# Fitting a nanobody to a bacterial cupin domain

The target is a bacterial ChrR-like cupin domain-containing protein, and its binding site poses a mixed chemical problem. Exposed hydrophobic side chains lie among glycines, acidic residues, a histidine and an arginine, spread over strands and loops. A binder has to cover the greasy parts while accommodating the charges beside them.

Target sequence: MLSPTDSIVFSNLLEKAVTLRNSDEWDEFRPGVTAHWLYHEDGDGPSAVLLRYQPGARVTEHEHVGYEHMFVLDGDQFDEHGSYPAGSFVVNPPGTCHSPGSVGGCVALLIYERAVRFIDEP

Starting nanobody (VHH) sequence: QVQLQESGGGLVQPGGSLRLSCAASGDTSSIIVMGWYRQSPGKQRELVATIDNLGYTYHVYSVKGRFTISRENAKNAWYLQMNSLKPEDTGVYYCHAIIKNQGESWGQGTQVTVSS

The predicted pose of the binder on its target:
Amino acid sequence: MLSPTDSIVFSNLLEKAVTLRNSDEWDEFRPGVTAHWLYHEDGDGPSAVLLRYQPGARVTEHEHVGYEHMFVLDGDQFDEHGSYPAGSFVVNPPGTCHSPGSVGGCVALLIYERAVRFIDEP
Amino acid sequence: QVQLQESGGGLVQPGGSLRLSCAASGDTSSIIVMGWYRQSPGKQRELVATIDNLGYTYHVYSVKGRFTISRENAKNAWYLQMNSLKPEDTGVYYCHAIIKNQGESWGQGTQVTVSS
Repeated sequence: MLSPTDSIVFSNLLEKAVTLRNSDEWDEFRPGVTAHWLYHEDGDGPSAVLLRYQPGARVTEHEHVGYEHMFVLDGDQFDEHGSYPAGSFVVNPPGTCHSPGSVGGCVALLIYERAVRFIDEP
Repeated sequence: QVQLQESGGGLVQPGGSLRLSCAASGDTSSIIVMGWYRQSPGKQRELVATIDNLGYTYHVYSVKGRFTISRENAKNAWYLQMNSLKPEDTGVYYCHAIIKNQGESWGQGTQVTVSS
């Protein structure tokens, strides 16, 4: 685990979400979804990440093991519970499940207390 | 609950057109995402096009420019206009909806056959 000794600042995330959306600075995450990590600890500990959903992407159903906080920076995201245009802030408590996606594509900030647990599709 | 009924399938020659319709009944105000999937013989069901309640659309690469998804909120219906049909478009087409807090709903399917 690499623990920071000072505060970490990421400025201008709203502008960066738009400019990064078409860049190559993304790691593979899930089919149709890529990641730009802000920080993460080893294992399934806390992390913060920008996720980019391609248009039409859908992530398979997963359970939130810890709290997940999501802020949509650009575009839109949906799940079984609603539609989340840019500016939406969504809190997913432990034990909840969903399969999020994006019709038009999006960039969202995700803050995880713990890594999610994926559930096999029926 | 939301129930979905497709119509508009049939037999058509290559280069022809069809318009599929999906009529939704029940609590349709809760529909978040509407769409069309297809299943060709021997293959898994695949996404064709989607439209959401915010008006964004998506079409898979193989149909982009030939197929257009649209919706008519007053009739609780969405459509797939299929132009320039090819034999590889043959399959069973399913309408699909994601319903707020009720999961997903599927129609029973309508056959589209493109045959020379």

Residues are numbered sequentially along each chain, with no antibody numbering scheme. All structures here are computed, so every effect on binding is a prediction, not a measurement.

At the start, the binder's CDR1 meets target Phe78, Gly82 and Val103. CDR2 gathers around Val103 and reaches Asp76, Ser83, Pro85 and the Pro55–Gly56 loop, while CDR3 engages Phe78, Glu80, His81 and Arg58. Each mutant carries two swaps in the binder and is compared with the baseline, meaning the best design so far.

## The middle of CDR2 and the CDR3 loop

The first mutant changes aspartate 52 to serine and threonine 57 to valine, and the modelled interface improves. Binder Asp52 holds its negative charge close to target Asp76, whereas serine keeps the contact with target Val103 without that repulsion. Position 57 only grazes Val103 with either side chain. Charge relief is the likeliest explanation, although the swaps are not tested apart. Both enter the baseline.

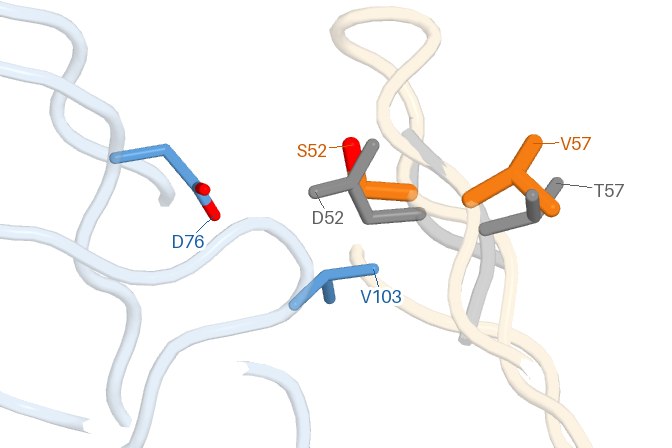
Aspartate 52 to serine and threonine 57 to valine near target Asp76 and Val103, with old side chains in gray, new ones in orange and target residues in blue. Throughout, dashed lines are the polar contacts of just the one model drawn; the text goes by what most predictions agree on, which may be fewer bonds.

Changing asparagine 101 to tyrosine and glutamate 104 to tryptophan is computed to be strongly unfavorable. In the baseline, binder Asn101 hydrogen-bonds to target His81 and, backbone to backbone, to Glu80, while binder Glu104 forms a salt bridge with target Arg58. The mutant cannot be placed reliably, so its contacts are unknown. Large aromatics are plausibly poor substitutes in this polar network.

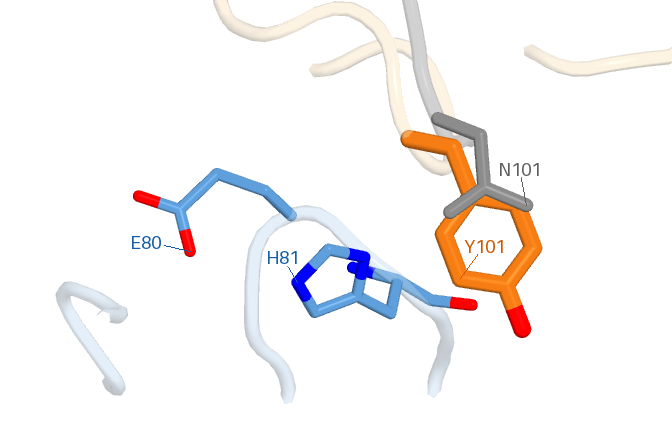
Asparagine 101 to tyrosine, overlaid on the baseline pose beside target Glu80 and His81.

A mutant with serine 52 to glycine and asparagine 101 to arginine is far inferior by the score. Without a side chain, binder position 52 hardly reaches target Val103. Arg101 keeps the backbone bond to target Glu80 but loses the hydrogen bond to His81, and it gains no salt bridge despite the nearby acid. Either loss could matter.

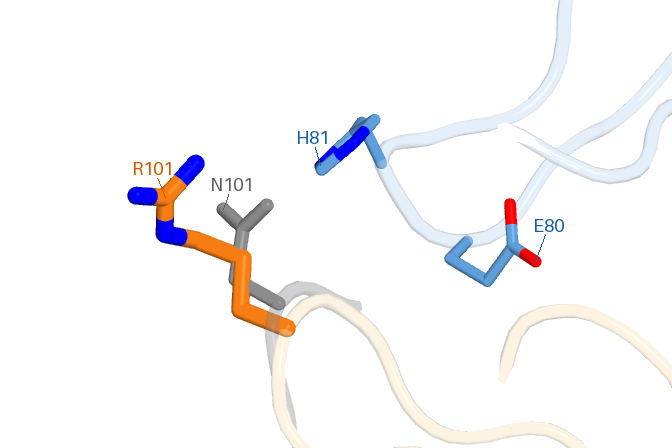
Asparagine 101 to arginine beside target Glu80 and His81.

## The hydrophobic patch and its borders

With leucine 54 to isoleucine and tyrosine 58 to asparagine, the modelled interface deteriorates. Binder Ile54 rests on target Ser83 and Pro85 just as leucine does. Asn58 still reaches target Pro55 and Val103 but leaves Gly56 uncovered. A glycine exposes its backbone to a flat ring, so losing the tyrosine is a reasonable suspect.

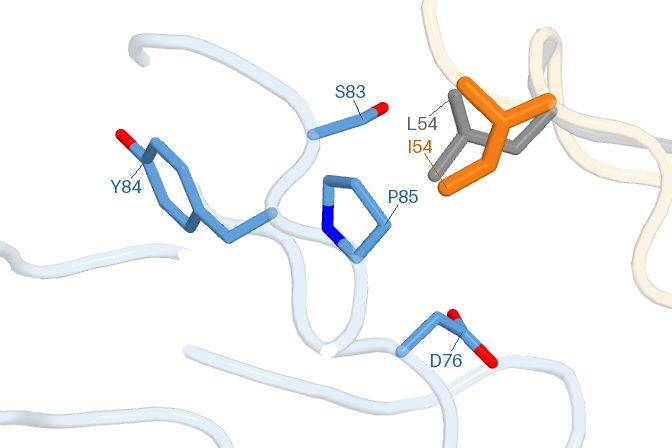
Leucine 54 to isoleucine with target Asp76, Ser83, Tyr84 and Pro85.

Swapping valine 33 to proline and lysine 100 to asparagine is predicted to destabilize the complex severely. Binder Val33 normally spans target Phe78 and Val103, while Lys100 lies lightly against Glu80 and His81 in this baseline. No trustworthy pose emerges for the mutant. Proline removes a backbone hydrogen-bond donor and restricts the chain, which may distort a central hydrophobic contact, but the lysine swap could also contribute.

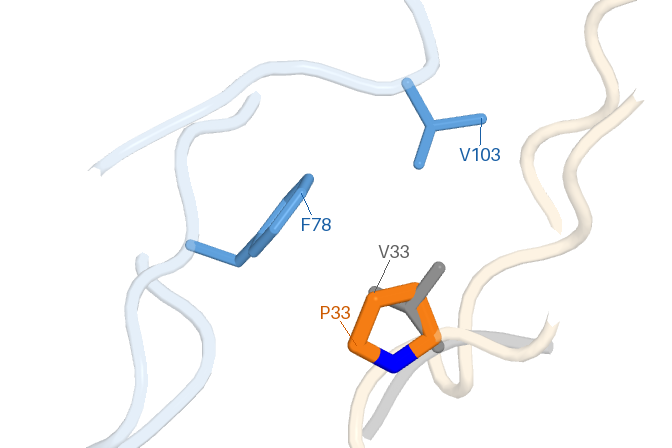
Valine 33 to proline with target Phe78 and Val103.

The pairing of serine 29 to phenylalanine and serine 52 to asparagine is computed to be highly unfavorable. Binder position 29 has no lasting contact with the target before or after. Asn52 stays against target Val103 and adds a hydrogen bond to Asp76, while binder Ile32 slips off target Ser83. These contacts do not explain so large a drop, and they show that an extra hydrogen bond is no guarantee of a better design.

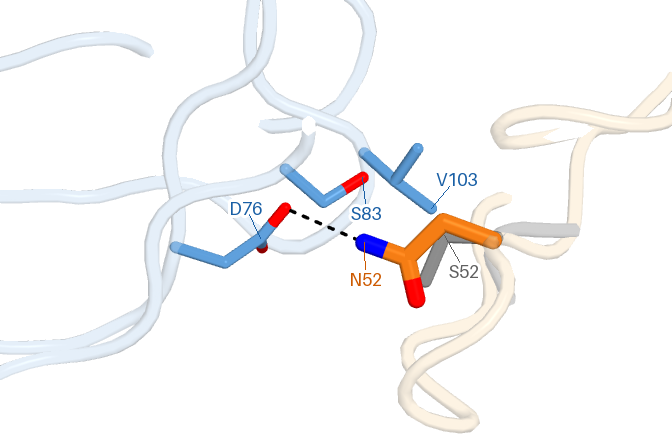
Serine 52 to asparagine among target Asp76, Ser83 and Val103.

When the swaps are lysine 100 to tyrosine and asparagine 101 to aspartate, the modelled interface deteriorates sharply. Binder Tyr100 leans on target His81, and Asp101 preserves the bonds to Glu80 and His81. Elsewhere, binder Tyr56 loses touch with target Gly104. Together the swaps remove a positive charge and add a negative one near target Glu80, which may cost more than the ring contact returns.

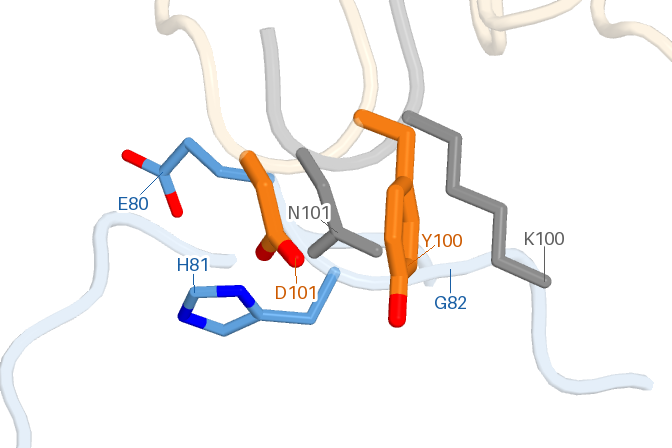
Lysine 100 to tyrosine and asparagine 101 to aspartate near target Glu80, His81 and Gly82.

## The base of CDR2 and the contacts along Gly82 and Ser83

Changing threonine 50 to glycine and isoleucine 51 to leucine is predicted to stabilize the complex. Both binder positions merely brush target Val103, before and after. The new contact is in the framework, where binder Leu47 now meets target Gly56. Removing the branched threonine may let the surfaces settle closer, though that is an inference. Both swaps are carried forward.

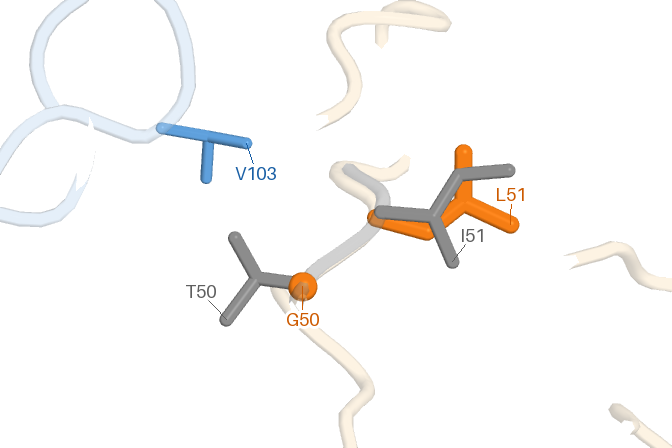
Threonine 50 to glycine and isoleucine 51 to leucine near target Val103.

By the score, the mutant with isoleucine 32 to tyrosine and asparagine 101 to serine is much inferior. Baseline Ile32 lies along target His81, Gly82 and Ser83, and Asn101 holds the neighboring Glu80–His81 loop. The mutant's placement is too uncertain to read contacts from. Tyrosine may crowd this stretch, and serine may be too short to reach His81.

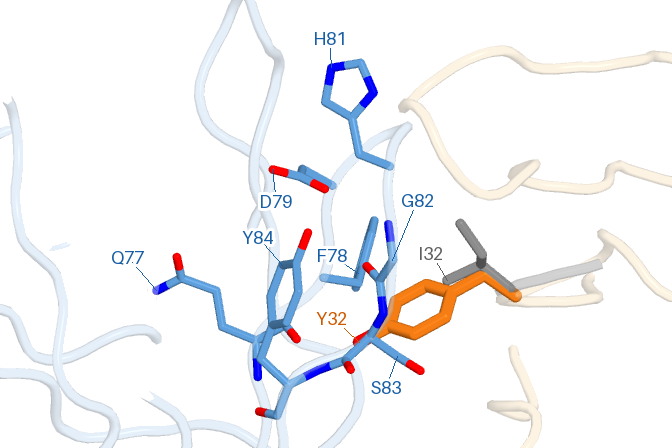
Isoleucine 32 to tyrosine, overlaid on the baseline pose near target Phe78, His81, Gly82 and Ser83.

Isoleucine 32 to leucine together with leucine 54 to valine is computed to be unfavorable. Binder Leu32 keeps target Gly82 but lets go of His81 and Ser83, and the shorter Val54 keeps Ser83 but falls short of Pro85. Binder Tyr56 gains a hydrogen bond to the backbone of target Gly75, and binder Glu104 moves clear of the like-charged Glu80, yet these do not compensate. Side-chain shape seems to matter even when hydrophobic character is conserved.

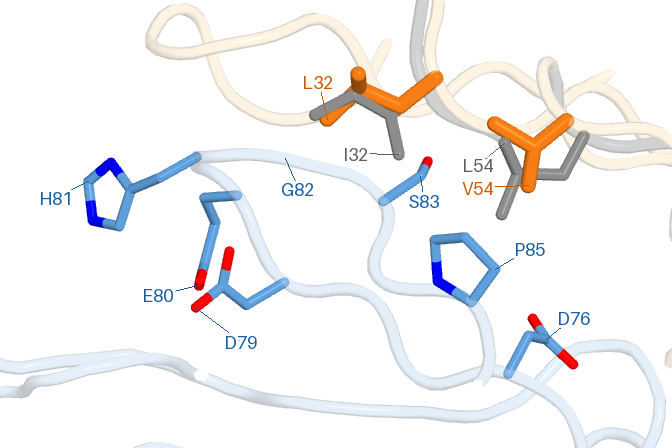
Isoleucine 32 to leucine and leucine 54 to valine with target Asp76, His81, Gly82, Ser83 and Pro85.

## Around Asp76 and Val103

The swaps tyrosine 56 to asparagine and tyrosine 58 to aspartate are predicted to destabilize the complex greatly. Binder Asn56 hydrogen-bonds to target Asp76 and stays on Val103, but it gives up Gly104. Asp58 retains target Pro55 and Val103 and loses Gly56. The small polar side chains thus uncover both glycines, and placing a carboxylate against hydrophobic groups probably adds a desolvation cost.

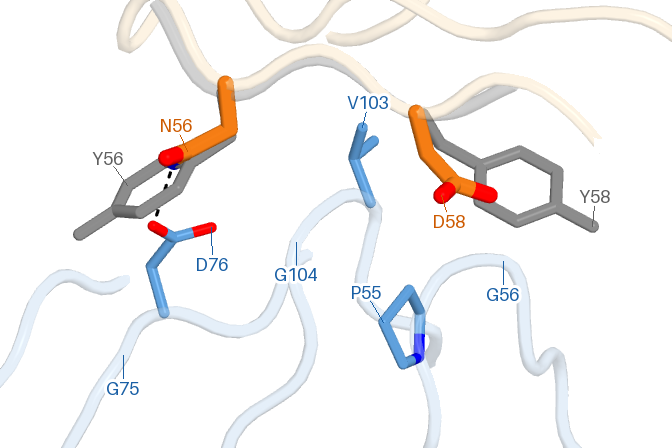
Tyrosine 56 to asparagine and tyrosine 58 to aspartate with target Pro55, Gly56, Asp76, Val103 and Gly104.

With glycine 50 to alanine and tyrosine 56 to arginine, the modelled interface improves. The methyl group of binder Ala50 turns a glancing contact with target Val103 into a close one. Arg56 is long enough to keep the tyrosine's contacts with target Asp76, Val103 and Gly104, and it adds a salt bridge to Asp76. Nearby, binder Ile32 trades target Ser83 for Phe78, and Leu54 reaches Asp76. Either swap could account for the gain, and both join the baseline.

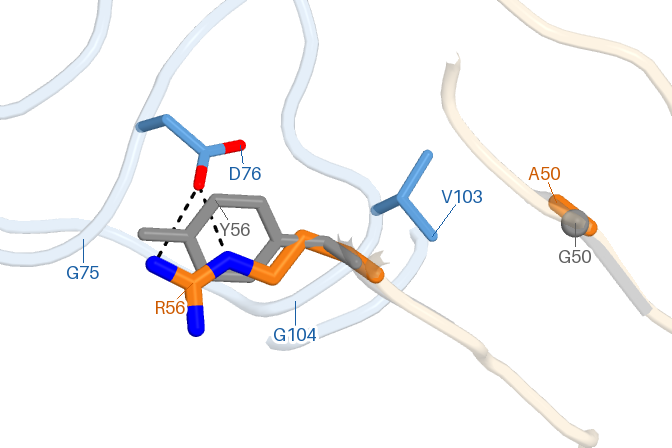
Glycine 50 to alanine and tyrosine 56 to arginine with target Gly75, Asp76, Val103 and Gly104.

Combining isoleucine 32 to phenylalanine with leucine 54 to serine is computed to be very unfavorable. Binder Phe32 adds target Ser83 to the existing contacts with Phe78 and Gly82, but Ser54 abandons Ser83 and Pro85 and only skims Asp76. Binder Asn53 also loses its hydrogen bond to Ser83, Lys100 leaves His81, and Asn101 loses its backbone bond to Glu80. The spread of these losses suggests that the whole edge of the interface shifts.

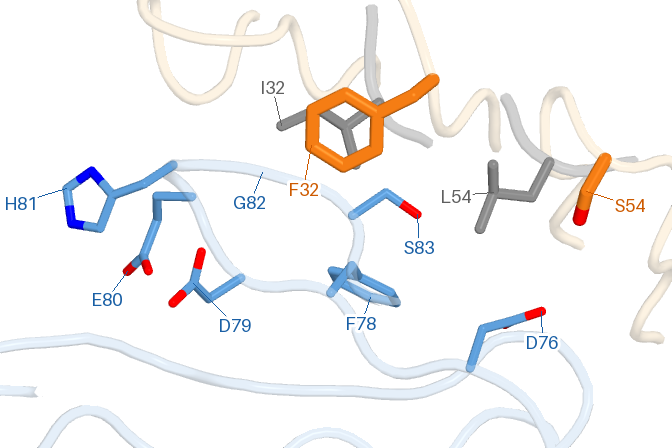
Isoleucine 32 to phenylalanine and leucine 54 to serine with target Asp76, Phe78, Glu80, His81, Gly82 and Ser83.

The modelled interface deteriorates steeply with leucine 51 to tryptophan and serine 52 to tryptophan. Binder position 51 makes no persistent target contact in either form. Trp52 spreads from target Val103 across Asp76, Ser83, Tyr84 and Pro85, and it hydrogen-bonds to Ser83. Its neighbors lose ground, however: binder Ala50 and Arg56 leave Val103, and Leu54 leaves Asp76. The ring may act as a wedge, and Trp51 could disturb the nanobody's own packing.

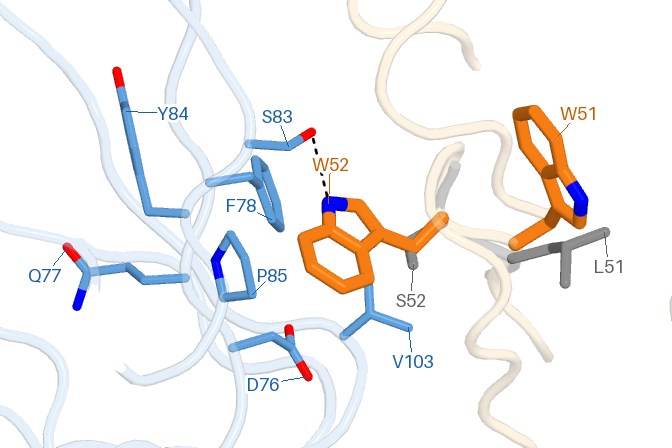
Leucine 51 to tryptophan and serine 52 to tryptophan with target Asp76, Ser83, Tyr84, Pro85 and Val103.

## The flanking prolines and the His81 loop

A mutant carrying leucine 54 to phenylalanine and tyrosine 58 to phenylalanine is inferior by the score. Binder Phe54 meets the same target residues as leucine, namely Asp76, Ser83 and Pro85. Phe58 likewise keeps Pro55, Gly56 and Val103. The contacts leave the decline unexplained, and either the bulk at 54 or the missing hydroxyl at 58 could be responsible.

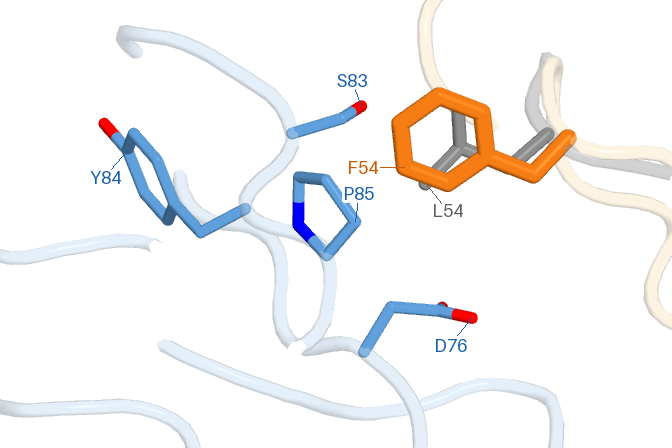
Leucine 54 to phenylalanine with target Asp76, Ser83, Tyr84 and Pro85.

Changing leucine 51 to isoleucine and asparagine 101 to aspartate is computed to be roughly neutral, and the baseline stays as it is. Binder position 51 remains off the target, and the similarly shaped Asp101 reproduces asparagine's bonds to target Glu80 and His81. Because aspartate appears tolerated here, suspicion for the earlier Tyr100–Asp101 result shifts toward the lysine swap or the combination, although the baselines differ.

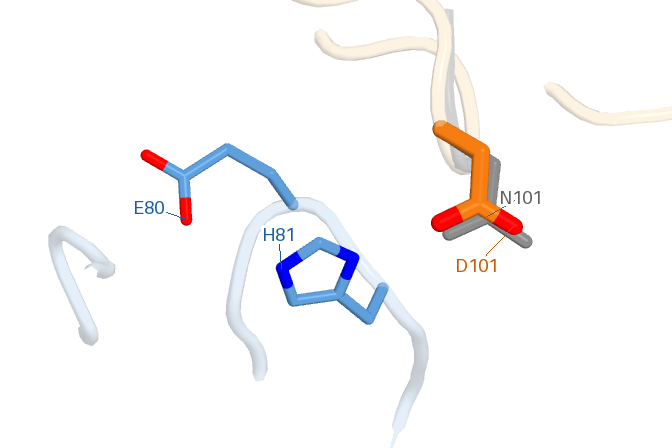
Asparagine 101 to aspartate beside target Glu80 and His81.

Tyrosine 58 to glutamine with lysine 100 to serine is predicted to destabilize the complex heavily. The swaps remove the binder ring that covers target Pro55, Gly56 and Val103, along with the long side chain resting on target His81. The model finds no dependable arrangement for this mutant, perhaps because separate parts of the interface are weakened at once.

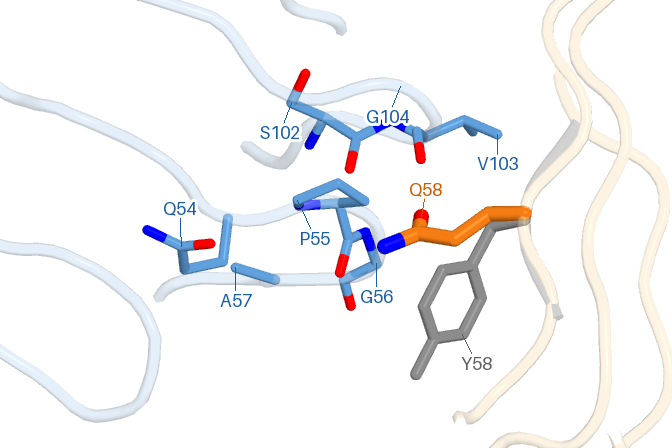
Tyrosine 58 to glutamine, overlaid on the baseline pose near target Pro55, Gly56 and Val103.

## The whole interface

The best design overall carries threonine 50 to alanine, isoleucine 51 to leucine, aspartate 52 to serine, tyrosine 56 to arginine and threonine 57 to valine, all in the CDR2 region. It is far superior to the starting nanobody by the score, and its interface is predicted with confidence.

Final sequence: QVQLQESGGGLVQPGGSLRLSCAASGDTSSIIVMGWYRQSPGKQRELVAALSNLGRVYHVYSVKGRFTISRENAKNAWYLQMNSLKPEDTGVYYCHAIIKNQGESWGQGTQVTVSS

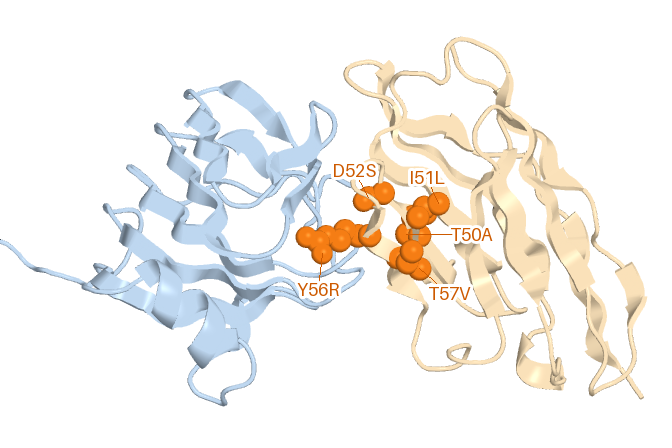
The final complex, with the target in pale blue, the binder in pale orange and side chains that differ from the start as orange spheres.

Since swaps come in pairs, preferences at single positions remain inferences. The predictions favor close coverage of target Val103 and Phe78, with small side chains at binder positions 50 and 52 and aliphatic ones at Ile32, Val33 and Ile98. On the flanks, they favor binder Leu54 against target Pro85, Asn53 bonded to Ser83, and Tyr58 over Pro55 and Gly56. Near target Asp76, they favor a neutral serine at binder position 52 and a long, positive arginine at 56.

In CDR3, the predictions favor keeping Lys100 beside target His81, asparagine or aspartate at 101 for the bonds to Glu80 and His81, and Glu104 paired with target Arg58. They argue against an acid facing Asp76, bulky rings at binder positions 32 and 52, proline at 33, shorter side chains at 54, and small polar replacements for the residues that cover the target's glycines.